The binder covered a mostly helical surface of its target, the Peptidase M17 leucyl aminopeptidase N-terminal domain-containing protein from Verrucomicrobiota. Leucine, phenylalanine and alanine side chains lay exposed there among polar and charged ones.

Target sequence: MPTLRLPQSAEPLLPFCLRSEDAAENACFETYADLFAFAAACGFARLHGRQPQEPEKFLASPSPIDIAVFKNQGLFHNLLLIGLGSERKADIARDEDRLCRLVEAFADVGCKYLAHELQSWTPARFHLELGRILIAAAEENVKVAI

Starting minibinder, 65 residues: MTPREKVREAARLSRLENPTPAERERLSELLFEIWYDPQARVNILFGFTVEEDPFIKEALAEALS

Predicted structure:
Amino acid sequence: MPTLRLPQSAEPLLPFCLRSEDAAENACFETYADLFAFAAACGFARLHGRQPQEPEKFLASPSPIDIAVFKNQGLFHNLLLIGLGSERKADIARDEDRLCRLVEAFADVGCKYLAHELQSWTPARFHLELGRILIAAAEENVKVAI
Amino acid sequence: MTPREKVREAARLSRLENPTPAERERLSELLFEIWYDPQARVNILFGFTVEEDPFIKEALAEALS
Repeated sequence: MPTLRLPQSAEPLLPFCLRSEDAAENACFETYADLFAFAAACGFARLHGRQPQEPEKFLASPSPIDIAVFKNQGLFHNLLLIGLGSERKADIARDEDRLCRLVEAFADVGCKYLAHELQSWTPARFHLELGRILIAAAEENVKVAI
Repeated sequence: MTPREKVREAARLSRLENPTPAERERLSELLFEIWYDPQARVNILFGFTVEEDPFIKEALAEALS
């Protein structure tokens, strides 16, 4: 079964995940899969149709996440949106290994972006900072839709 | 209220120079609602929805069936 590997760039984001040993008290990602899916979506949004580079390195821990975890958490839909939005060909949805490799690459872009945006973050403000990222994306999408 | 409408209102509230306590609470509510709706988060970031893109809609339906 295909797996999704967290890129090395995810390391500074792990404290935002409730499953981490070092979880911040108000960590806002329930699972590593939740973190991964959000980072990948951010990476896709940041590239505006350009293709991501493969990550140079992956974390040894946490272990690679089985794609079934994403399906069970209702996140597989998110991965499909990234793949379909990027390639615009239905066959990516039938090739889970290729989907995983592509989404890992988008996750690397997203993790780098999030780490930069959150570098001055404090525990009391981190959900607000994530909210600001969503607001900025939505404002860009409104302009495009006109 | 749709996810896009929630984000649009949150953006308006976030730009207020001197928000009232009620306006600050409303902004917090909207960000919380958006954050804990995984579908809304992803759709907002992609700039499209399943209902508006016939290619995406059809390919997702096939893949998830």

At the start, binder helices 1 and 2 met target residues including Phe38, Gly131 and Ile135. Helix 3 rested against target Ala41, Phe44 and Leu81, and helix 4 ran along target Leu80 and Leu84. All structures and binding effects here are model predictions, and experiments might show otherwise. Each step was made from, and compared with, the baseline, meaning the best design up to that point.

## Step 1: Ile44Tyr and Phe46Arg

Ile44Tyr and Phe46Arg, both in helix 3, gave a poorer predicted binder. Phe46 had nestled among target Ala41, Phe44, Leu81 and Ile82, whereas Ile44 only grazed the surface. The variant could not be placed reliably, so its contacts were unknown. A charge facing that nonpolar patch was a plausible cost, though it was not tested alone.

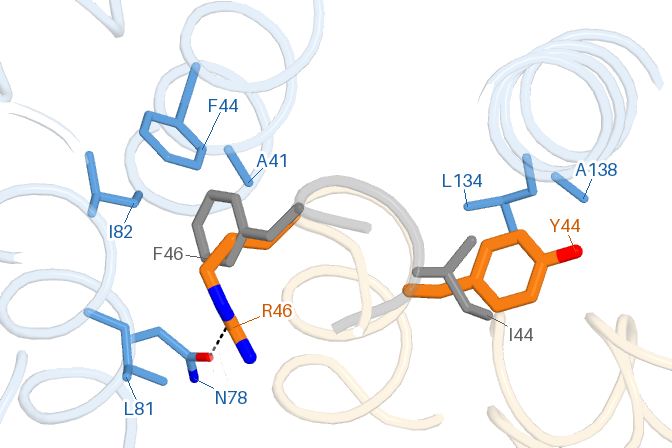
Phe46Arg and Ile44Tyr near target Phe44, Leu81 and Leu134, with old side chains gray, new ones orange and target residues blue. Each close-up shows one of several predicted models, with close polar atoms joined by dashes; the description keeps to bonds found in a majority of the models.

## Step 2: Val42Ile and Leu45Pro

With Val42Ile and Leu45Pro in helix 3, predicted binding was essentially unchanged. Position 42 still touched target Asn78. Pro45 lost the leucine's contacts with target Phe38 and Cys42 but made a backbone hydrogen bond to target Asn141, possibly an even trade.

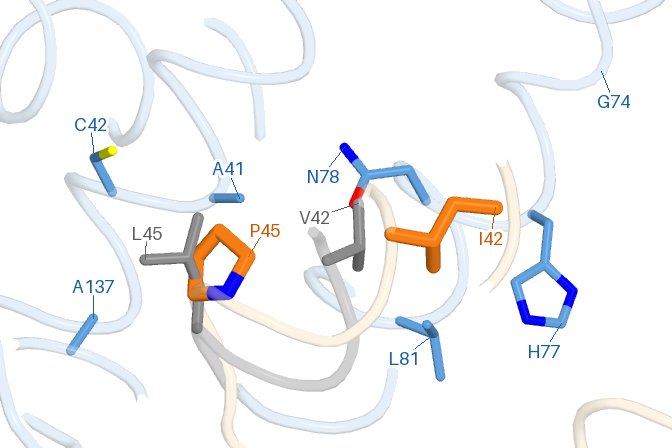
Leu45Pro and Val42Ile beside target Ala41, Cys42 and Asn78.

## Step 3: Val42His and Ile44Trp

Val42His and Ile44Trp left the modelled interaction about as strong as before. His42 stayed on target Asn78, and the broad Trp44 ring lay against target Leu134, Ile135 and Ala138. Binder Phe32 also reached target His127, but binder Trp35 lost its hydrogen bond to the target Cys28 backbone, which may have offset the added packing.

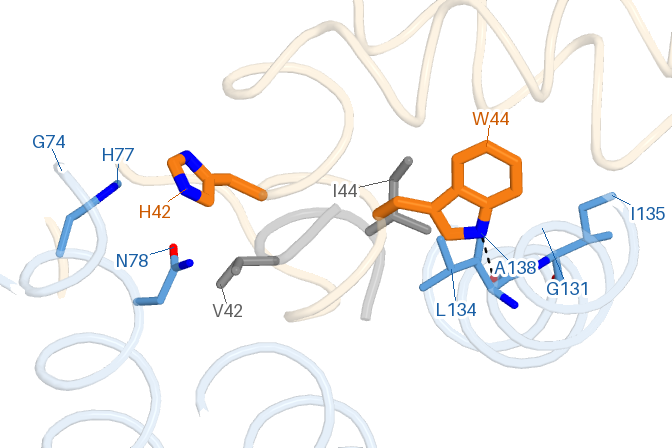
Val42His and Ile44Trp with target Asn78, Leu134, Ile135 and Ala138.

## Step 4: Arg41Met and Asn43Leu

The helix 3 pair Arg41Met and Asn43Leu produced a far better predicted binder, which became the baseline. Arg41 had lain against target Phe38 and Leu134; in a shifted pose, Met41 met target His77 and Asn78. Asn43 had skimmed target Leu81, while Leu43 found no lasting partner.

Binder Trp35 left target Cys28 and Phe29 for target Ala37 and Ala41, and binder Leu27 picked up target Leu128. The gain may have come from this reseating, and could not be assigned to either mutation alone.

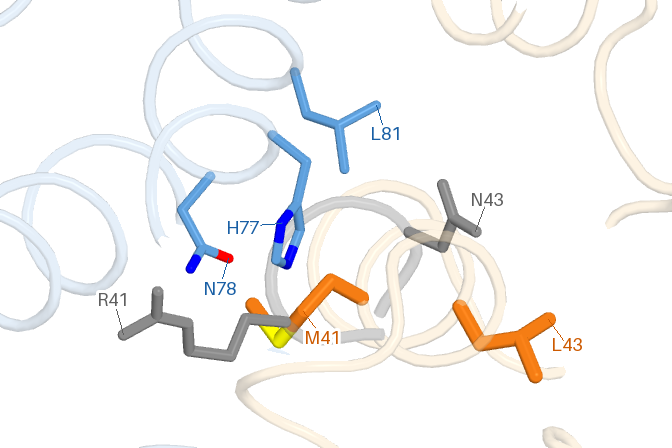
Arg41Met and Asn43Leu near target His77, Asn78 and Leu81, with the old binder laid onto the new pose.

## Step 5: Ser14Gln

Ser14Gln in helix 1 made no appreciable difference to predicted binding. Ser14 had a backbone hydrogen bond to target Arg132. The longer glutamine bonded to that residue's backbone and leaned on it and on target Ile135, while binder Leu45 lost target Ala41. Serine was retained.

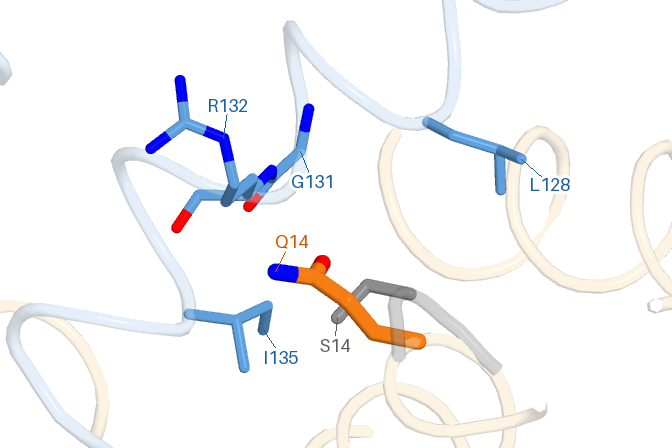
Ser14Gln beside target Arg132 and Ile135.

## Step 6: Trp35Gln and Phe46Pro

Together, Trp35Gln in helix 2 and Phe46Pro in helix 3 were predicted to destabilize the complex. Trp35 had spread across target Ala37, Phe38, Ala41, Leu75 and Asn78; glutamine kept only a backbone hydrogen bond to target His77. Pro46 held target Phe44 but exchanged target Leu81 and Gly85 for Ala45 and Asn141. Although binder Phe48 took over the vacated pair, this apparently did not make up for removing two aromatic side chains.

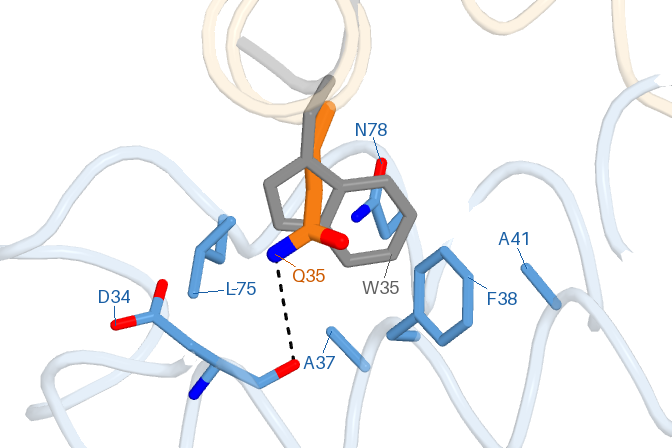
Trp35Gln among target Ala37, Phe38, Ala41, Leu75 and Asn78.

## Step 7: Tyr36Glu

The modelled interaction got weaker with Tyr36Glu in helix 2. Tyrosine had hydrogen-bonded to target Asp34 and covered target Gly74 and Leu75, whereas glutamate merely brushed target His77. Lost ring packing and a negative charge near the aspartate were both plausible causes.

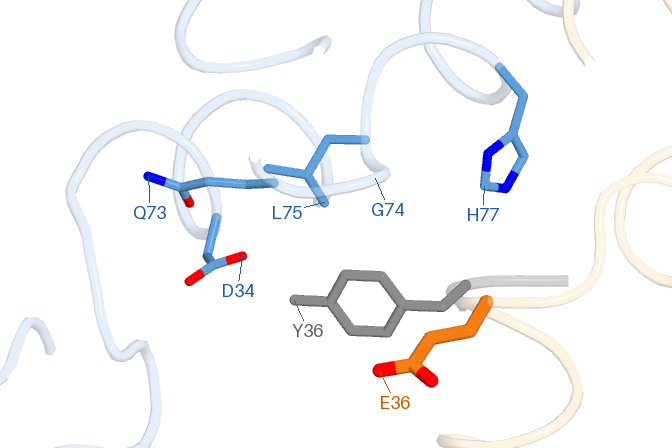
Tyr36Glu with target Asp34, Gly74, Leu75 and His77.

## Step 8: Met41Ile and Val42Ile

Predicted binding was reduced by Met41Ile with Val42Ile. Position 42 kept its contact with target Leu81, but Ile41 scarcely reached target His77 and Asn78, where methionine had rested. This pointed to the shorter, branched side chain at 41, without isolating it.

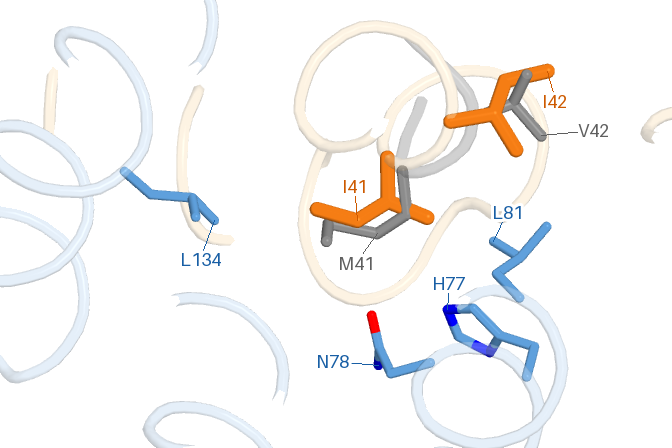
Met41Ile and Val42Ile near target His77, Asn78 and Leu81.

## Step 9: Ile56Leu

Ile56Leu in helix 4 was predicted to stabilize the complex and was carried forward. Leucine kept the contact with target Leu84 and added target Leu81, while binder Leu64 gained target Phe76 and His77. Moving the branch point away from the backbone may have let the helix settle better on this nonpolar strip.

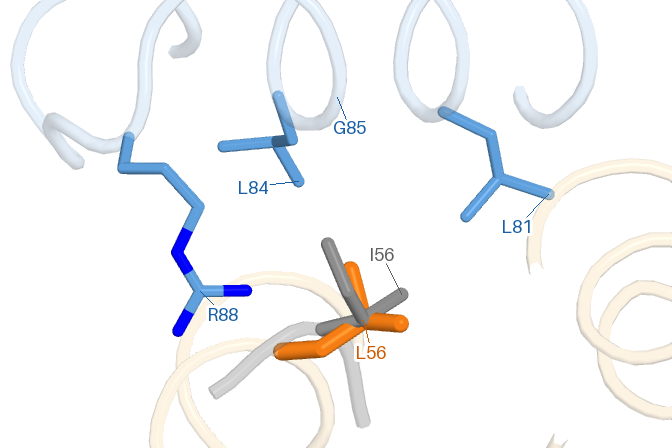
Ile56Leu beside target Leu81 and Leu84.

## Step 10: Leu64Val

Leu64Val, near the end of helix 4, yielded a poorer predicted binder. Leucine had touched target Phe76, His77 and Leu80. Valine held none of these, and binder Leu60 also lost target Leu80. Being one carbon shorter, valine probably could not span the gap.

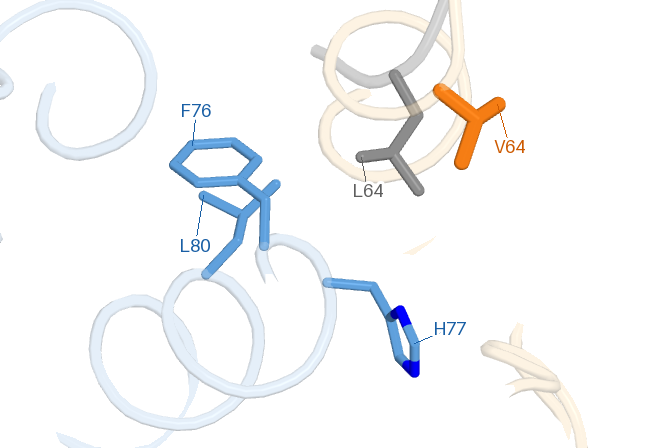
Leu64Val with target Phe76, His77 and Leu80.

## Step 11: Met41Ser

With Met41Ser, the modelled interaction became much weaker. Serine hydrogen-bonded to target His77 and Asn78 in place of methionine's packing. Elsewhere, binder Leu45 gained target Ile82 and binder Leu64 lost target Phe76. Interface hydrogen bonds must compete with water, so the new ones may have been poor compensation for a long nonpolar side chain.

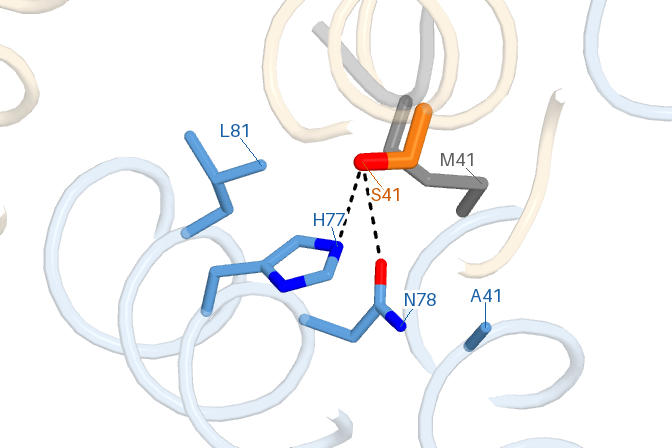
Met41Ser next to target His77 and Asn78.

## Step 12: Arg4Tyr and Val42Ala

Arg4Tyr in helix 1 and Val42Ala in helix 3 improved predicted binding, and both entered the baseline. Tyr4 lay against target Ala145, whose backbone the arginine had hydrogen-bonded, and the smaller Ala42 still met target Leu81. Binder Met41 and Leu64 both lost target His77. These contacts did not clearly explain the gain or show which mutation supplied it.

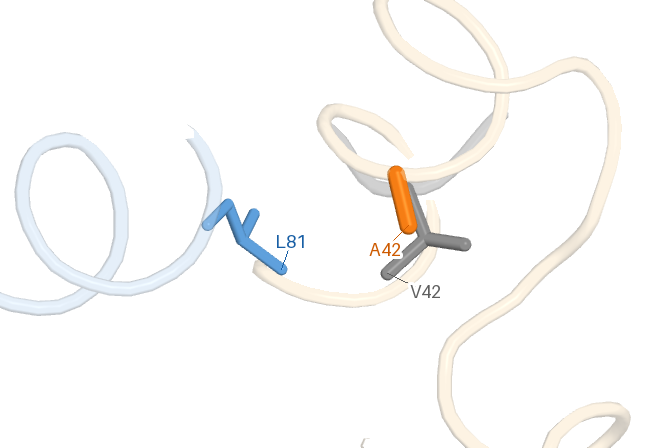
Val42Ala beside target Leu81.

## Step 13: Leu45Asn and Ala63Pro

The variant carrying Leu45Asn in helix 3 and Ala63Pro in helix 4 was about an equal predicted binder, so the baseline stood. Asn45 kept target Phe44 and the backbone hydrogen bond to target Asn141, but gave up target Ala41 and Leu81. Position 63 stayed on target Leu80. Binder Met41 and Leu64 regained target His77, while binder Glu62 lost its salt bridge to target Arg94; these changes may have cancelled.

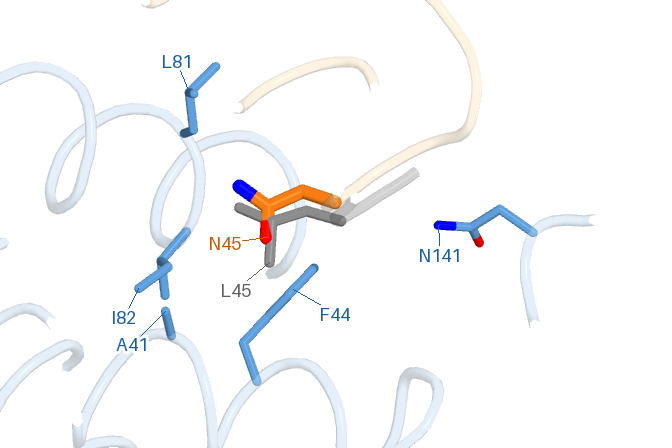
Leu45Asn among target Ala41, Phe44, Leu81 and Asn141.

## Step 14: Leu13Ile

Leu13Ile in helix 1 strengthened the modelled interaction and was kept. Neither side chain touched the target consistently, but binder Val7 gained target Ile146 and binder Ala11 gained target Ile135. The effect was presumably indirect, perhaps through a small adjustment in how helix 1 sat.

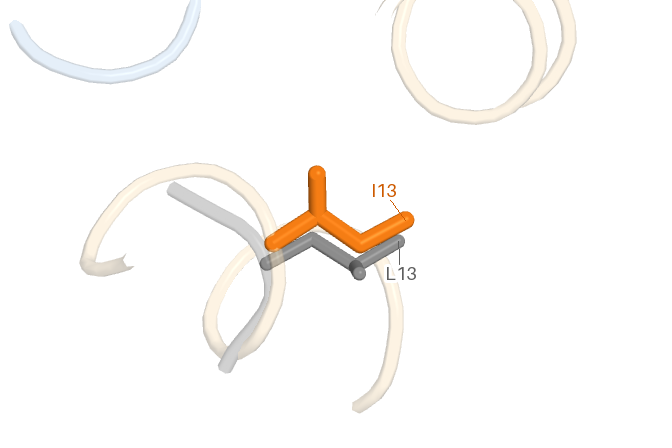
Leu13Ile, with no target residue close enough to be drawn.

## Step 15: Glu62Tyr

Glu62Tyr in helix 4 reduced predicted binding. The salt bridge to target Arg94 gave way to ring packing on the same residue, and binder Val7 lost target Ile146. A carboxylate probably suited the arginine better, although step 13 had lost this bridge without a net penalty.

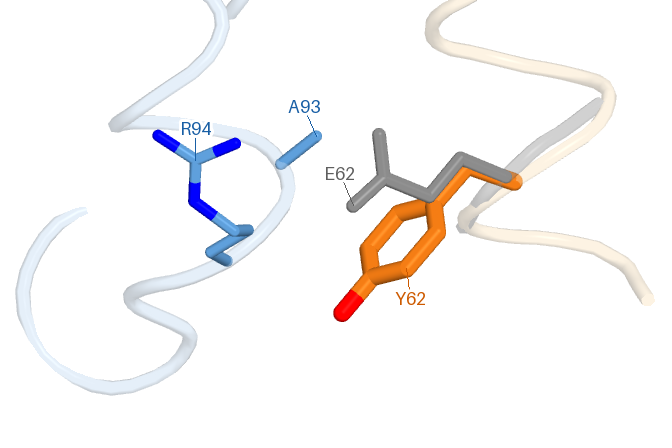
Glu62Tyr near target Ala93 and Arg94.

## Step 16: Ala59Met

Predicted binding stayed about level after Ala59Met in helix 4, and the mutation was not adopted. Methionine kept alanine's contact with target Leu84 and extended to target Ala90 and Ala93, while binder Ala11 lost target Ile135. The extra reach brought no evident net benefit.

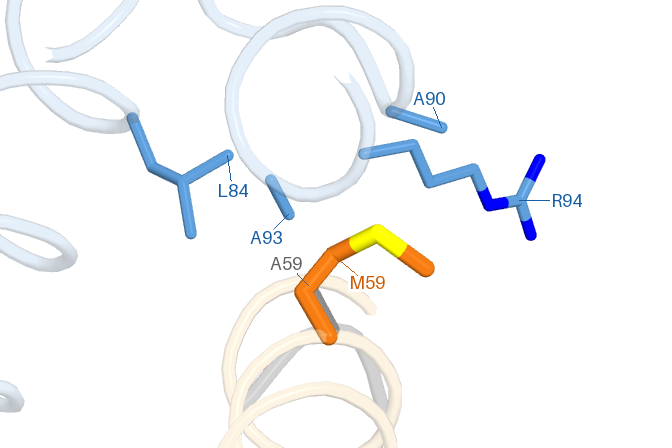
Ala59Met with target Leu84, Ala90 and Ala93.

## The resulting design

The best design was that of step 14, a far better predicted binder than the start. It carried Arg4Tyr, Leu13Ile, Arg41Met, Val42Ala, Asn43Leu and Ile56Leu.

Final sequence: MTPYEKVREAARISRLENPTPAERERLSELLFEIWYDPQAMALILFGFTVEEDPFLKEALAEALS

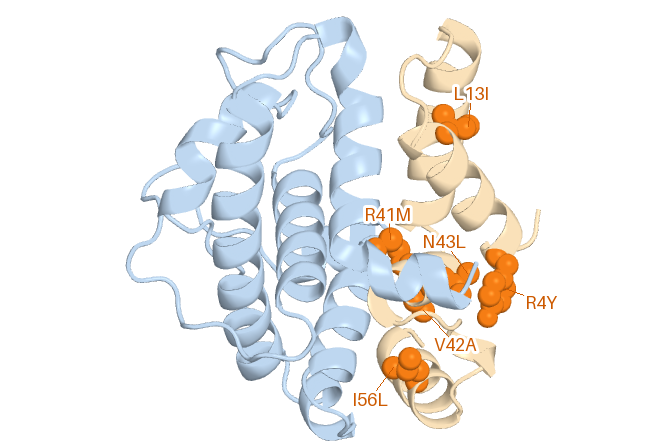
The whole final complex, with the target pale blue, the binder pale orange and side chains that differ from the start as orange spheres.

## What the target wanted from a binder

The predictions favored an aromatic centre: binder Trp35 over target Ala37, Phe38 and Ala41, Tyr36 on target Gly74 and Leu75, and Phe46 on target Phe44 and Leu81. Of these, only Tyr36 was tested alone. Along helix 4 they favored leucine at 56 against target Leu84, leucine at 64 against target Phe76 and Leu80, and glutamate at 62 opposite target Arg94.

Methionine was preferred at binder position 41, although its direct packing was no longer evident in the final model. Isoleucine was favored at 13 without touching the target, and Tyr4 and Ala42 were favored as a pair.

Variants fared worse in the predictions when they replaced the central aromatics with charged or polar residues or proline, shortened binder positions 41 or 64, or put tyrosine at 62. Larger side chains at 14 and 59, and Trp44 alongside His42, added contacts without improving predicted binding, so extra contact alone was not a reason to keep a mutation.